A glutamate on a loop of bacterial Cu-Zn superoxide dismutase meets three consecutive CDR3 residues of the starting nanobody. This enzyme is the target. All structures and outcomes here are computed, and none has been confirmed by experiment.

Target sequence: MSRIGLAGAALLIVGCAGMTAPADNTAWAELRRADGQIVGTATFTQIGSALRVLLEVQGLPPGAKGVHVHAVGTCEGPAFTSAGAHFNPDGRQHGALNHPLGPHAGDLPNITVGADGRGRLESTTELMSLGSGPSSVFDADGSAIIVHAAPDDFRTDPTGNSGARIACGVIVRK

Starting nanobody: QVQLQESGGGLVQPGGSLRLSCAASGTFANLYAMGWYRQAPGKERELVASIVSDGLTYYAESVEGRFTISRDNVKNTLYLQMNSLKPEDTAMYYCRDPLSLSWGQGTQVTVSS

The glutamate is E126. Numbering runs sequentially along each chain, not by an antibody scheme. Changes are always in the nanobody, and the residues it contacts are always the target's. Each variant is built on and compared with the template, the best design so far.

What does L99V + L101I do in CDR3, where L99 rests on T125, L101 rests on E126 and L127, and both make backbone hydrogen bonds to E126? The variant ranks lower. The bonds survive and V99 adds L127, but I101 loses its packing. Branching near the backbone may fit this stretch poorly.

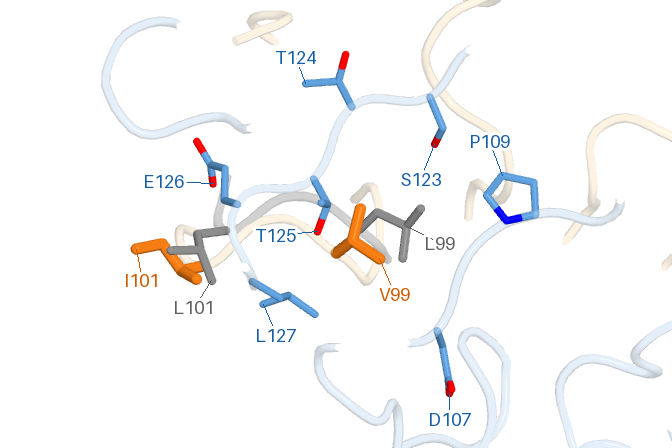
L99V + L101I near target T125, E126 and L127, with old side chains gray, new ones orange and target residues blue. In every panel, a dashed line is a polar contact in that particular model; some don't hold up in repeat predictions, and the text doesn't count them.

How does L99Y + S100K fare, replacing the leucine on T125 and a serine that hydrogen-bonds to E126? Predicted affinity is higher, and this becomes the template. In a shifted pose, Y99 keeps T125 and the E126 backbone bond while reaching A96, L108 and P109. K100 lies against E126, and the nanobody's S50 gains a hydrogen bond to R155. The ring probably covers nonpolar surface that leucine left open, though the lysine may contribute too.

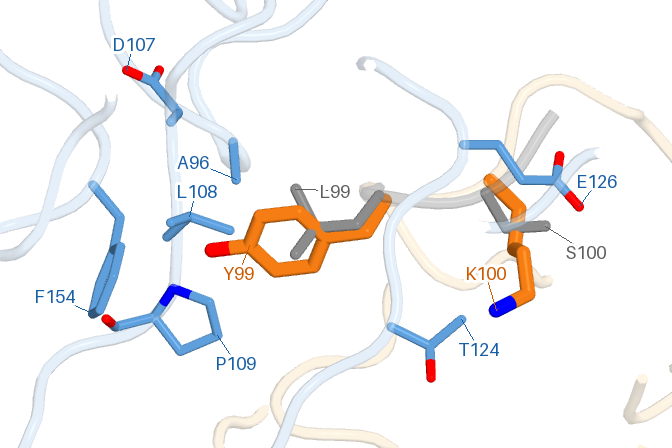
L99Y + S100K with target A96, L108, P109 and E126.

What follows from A33V + Y99K, when A33 in CDR1 only grazes L97 and Y99 spans A96, L108, P109 and T125? This is a poorer predicted binder. V33 packs against A96, L97 and F154, but K99 holds only T125 and the backbone bond, and S50 loses its contacts. The valine's gains apparently cannot replace the ring's.

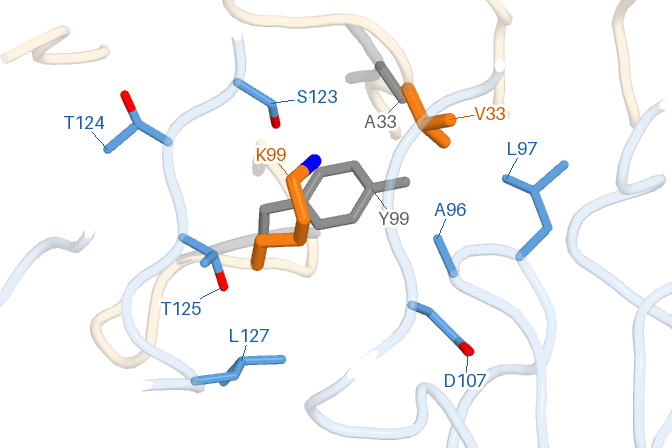
A33V + Y99K near target A96, L97 and T125.

In CDR2, S50 touches L97 and hydrogen-bonds to R155, while Y58 lies against R155. Where does S50R + Y58L rank? It ranks lower. The pose moves, both new residues meet L97, and R50 bonds to the backbone of A96. Neither contacts R155, and Y99 slips off L108, so the loss may be spread across the interface.

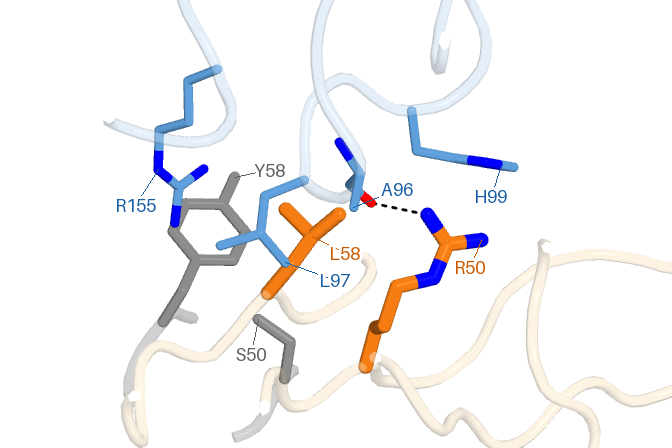
S50R + Y58L with target A96, L97 and R155.

What happens with Y58R + Y99E, which puts charges in place of the rings on R155 and on the A96, L108 and P109 patch? Predicted affinity is far lower. R58 sits close to the likewise positive R155. E99 keeps the backbone bond and touches T125 and L127, but leaves the patch. Repulsion and lost nonpolar packing are both plausible causes.

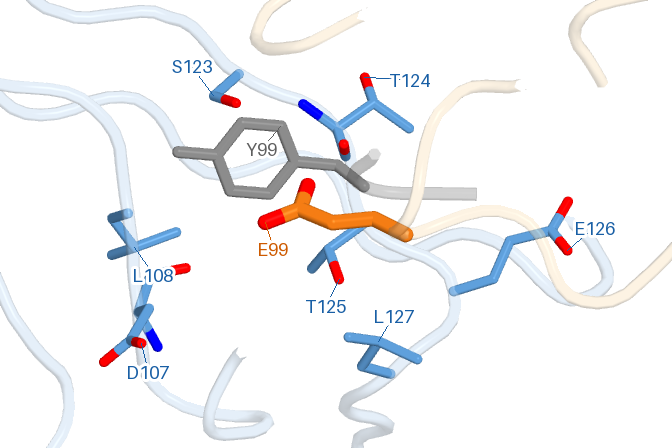
Y99E among target D107, L108, T125 and L127.

Y58 leans on R155, and P98 in CDR3 sits against A96 and L97. What comes of Y58I + P98L? The result is a poorer predicted binder. Both replacements keep those partners, but the nanobody's Y32 loses P109 and F154, and S50 loses its packing on L97. Exchanging the rigid proline may disturb how the neighboring loops settle.

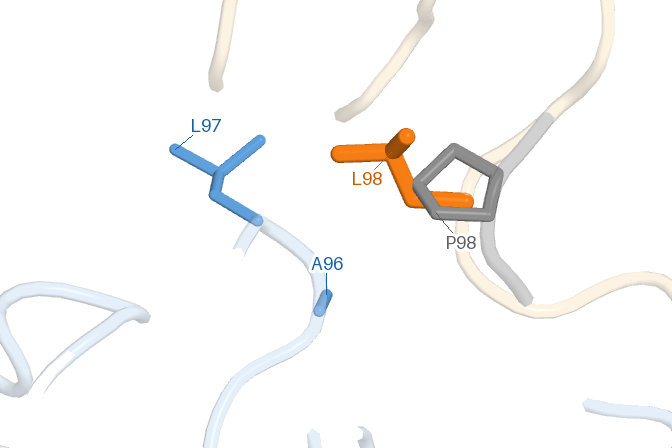
P98L beside target A96 and L97.

How does Y58Q + Y99D compare, with polar side chains replacing the tyrosines on R155 and the nonpolar patch? It ranks far lower. The pose shifts, Q58 only brushes L97 and R155, and D99 retains just T125 and the backbone bond. A short acid is probably ill suited to a nonpolar surface bordered by the target's acidic D107 and E126.

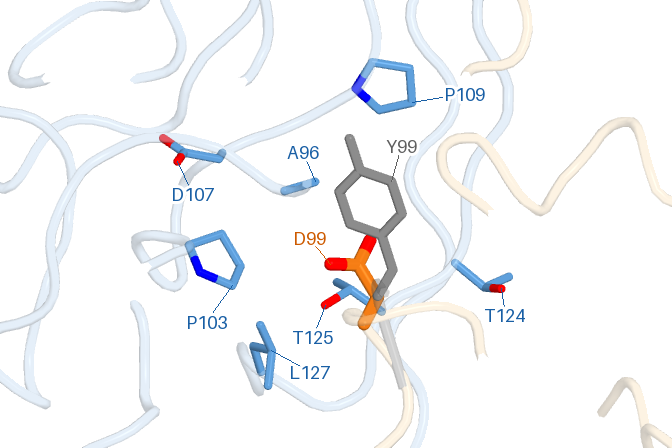
Y99D with target A96, D107, P109 and T125.

What about S50L + Y99W, enlarging the serine on L97 and R155 and the ring on the patch? The variant is a much poorer predicted binder. W99 keeps all the tyrosine's partners, adds F154 and bonds to the backbone of D107, so its contacts do not explain the drop. L50 keeps L97 but cannot hydrogen-bond to R155, and Y58 also leaves that arginine. Losing R155 may matter, although an oversized tryptophan cannot be excluded.

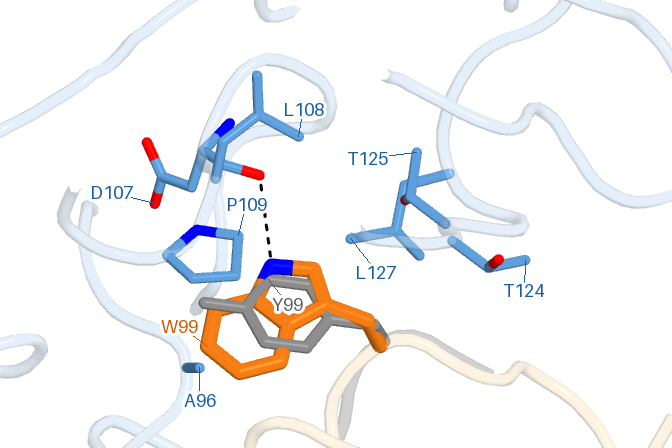
Y99W among target A96, D107, L108 and P109.

P98 touches A96 and L97, and Y99 joins the patch to the backbone of E126. What is the effect of P98A + Y99P? Predicted affinity falls far lower. No reliable binding arrangement emerges, so no new contacts can be described. Proline lacks an amide hydrogen and restricts the chain, which could disrupt the backbone pairing as well as removing the aromatic ring.

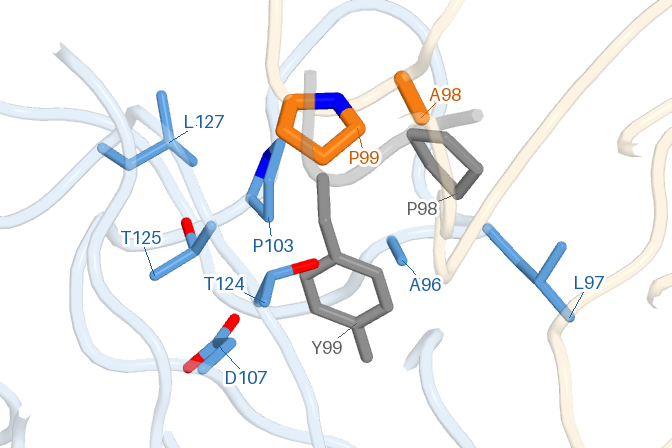
P98A + Y99P near target A96, L97 and T125.

Where does S50Q + R96S land, given that S50 meets L97 and R155 and the nanobody's R96 barely reaches the target's H99? It ranks far below the template. Q50 keeps L97 but trades R155 for the backbone of A96, and S96 has no lasting contact. The pose changes, and Y99 loses L108 and P109. The longer glutamine may displace the nanobody, or R96 may have supported the shape of CDR3.

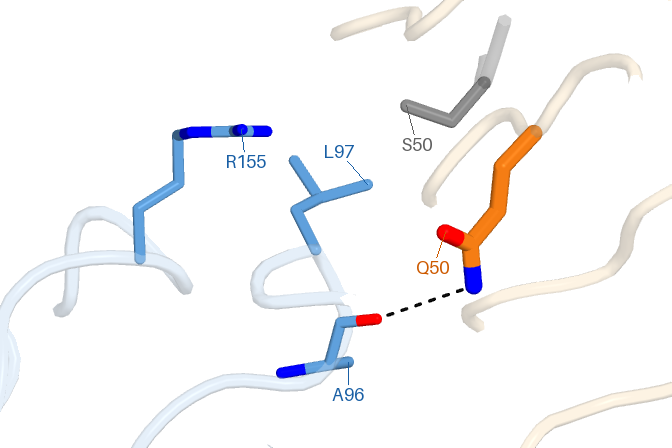
S50Q with target A96, L97 and R155.

What does S50D + Y58N make of the two positions that contact R155? Predicted affinity is about the same, and the template stays. D50 forms a salt bridge with R155 and still touches L97, while N58 remains against the arginine. The charge pair may offset the loss of the ring, or neither change may matter much.

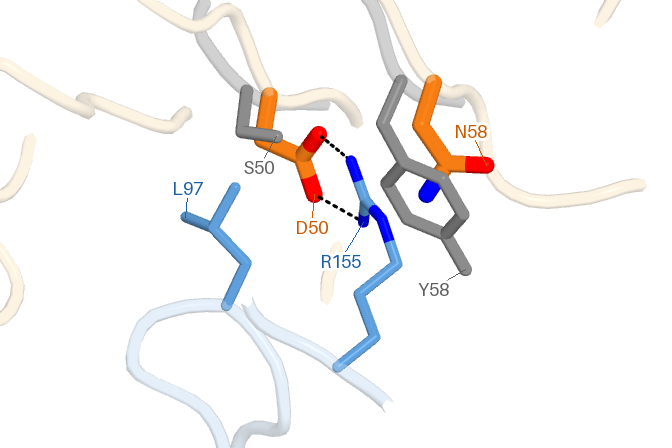
S50D + Y58N beside target L97 and R155.

Y32 in CDR1 lies on P109 and F154, next to the patch under Y99. How does Y32W + Y99H fare? It is a poorer predicted binder. In an altered pose, W32 adds A96, L108 and a hydrogen bond to S123, while H99 of the nanobody leaves the patch for T125 and L127. S50 loses its contacts too. Covering the patch from CDR1 apparently does not make up for these losses.

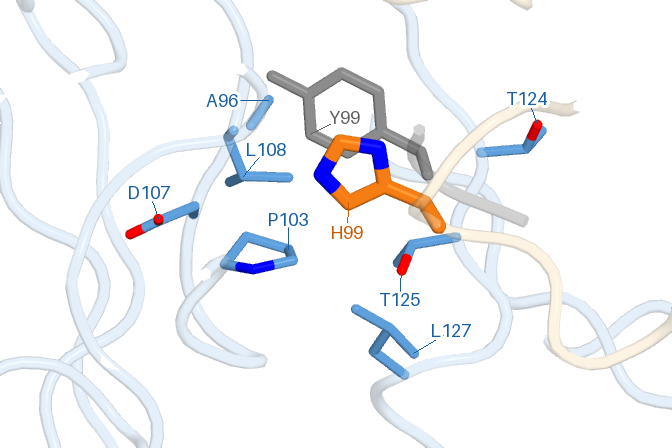
Y99H near target A96, L108, T125 and L127.

What does S53T + D54E do at two CDR2 positions with no stable target contact? The variant ranks higher and becomes the template. T53 still has no steady partner, and E54 only skims A64 and T112, which explains little. Elsewhere, S50 loses its bond to R155, and Y32 leaves F154 to pack on L121 and E122, bonding to the latter's backbone. The benefit may come indirectly from this reseating.

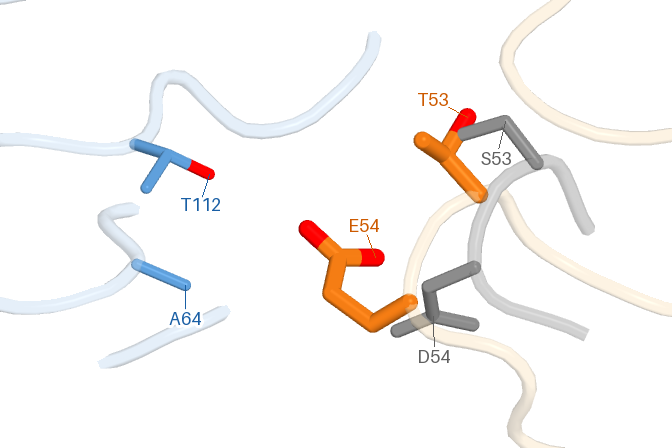
S53T + D54E with target A64 and T112.

Y32 now touches P109, L121, E122 and S123, and Y58 both packs against and hydrogen-bonds to R155. What follows from Y32P + Y58F? Predicted affinity is lower. P32 retains only P109, and F58 keeps its packing but has no hydroxyl for the bond. Either loss could account for the decline.

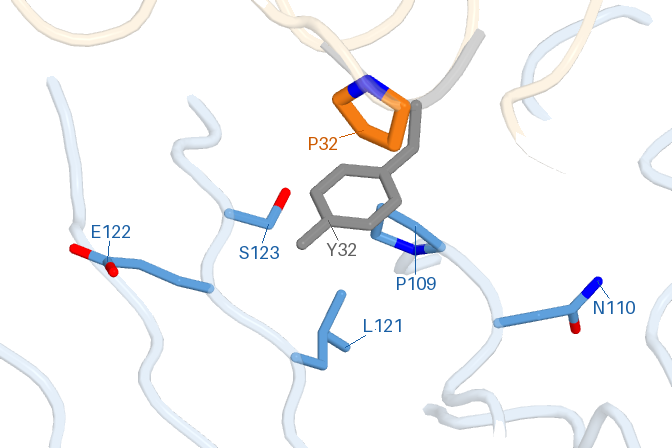
Y32P with target P109, L121, E122 and S123.

How does N30R + P98V compare, when N30 in CDR1 just brushes E122 and P98 rests on A96 and L97? It is a far poorer predicted binder. R30 gains a salt bridge with E122, but the pose shifts, V98 moves to P103, and Y32 loses L121 and E122. The new charge pair seems too little to repay the displaced packing.

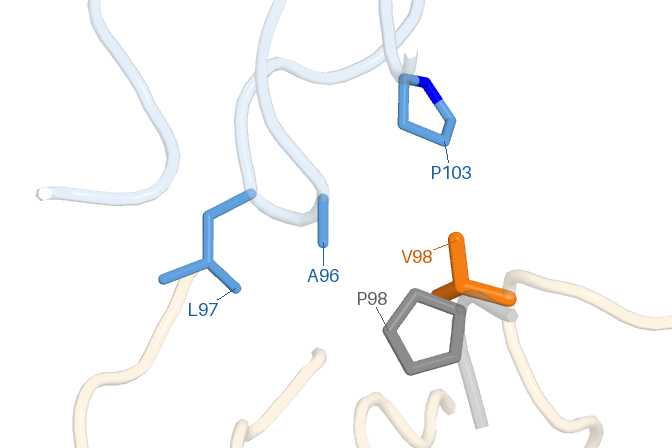
P98V near target A96, L97 and P103.

The best design carries S53T + D54E + L99Y + S100K. It ranks far higher than the start, with a confidently predicted interface.

Final nanobody: QVQLQESGGGLVQPGGSLRLSCAASGTFANLYAMGWYRQAPGKERELVASIVTEGLTYYAESVEGRFTISRDNVKNTLYLQMNSLKPEDTAMYYCRDPYKLSWGQGTQVTVSS

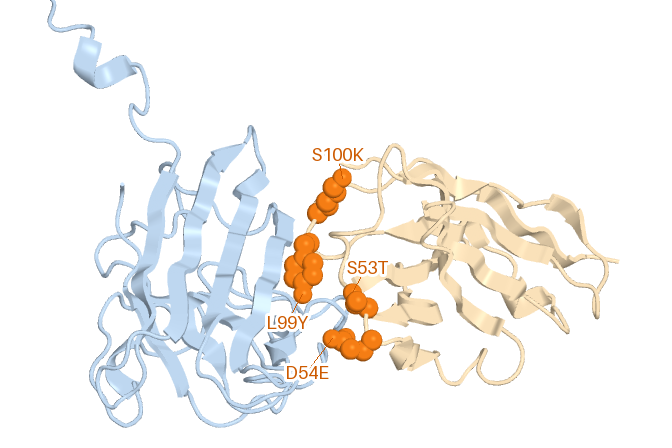
The final complex, with the target pale blue, the nanobody pale orange and side chains that differ from the start as orange spheres.

The predictions favor a CDR3 that bonds to the target's E126 through the backbone at 99 and 101, with lysine at 100 and leucine at 101 alongside. They favor tyrosine at 99 over A96, L108, P109 and T125, and proline at 98 against A96 and L97. Tyrosine at 32 suits the strand from L121 to S123, and the framework's Y37, R45 and W103 hold the target's H99. Near R155, a small polar residue at 50 with tyrosine at 58 is favored, though aspartate with asparagine does about as well. Threonine at 53 with glutamate at 54 appears to help indirectly.

Because every change came paired, individual preferences remain inferences. The predictions argue against charge or proline at 99, larger side chains at 50, positive charge facing R155, and new contacts gained at the cost of the tyrosines' packing.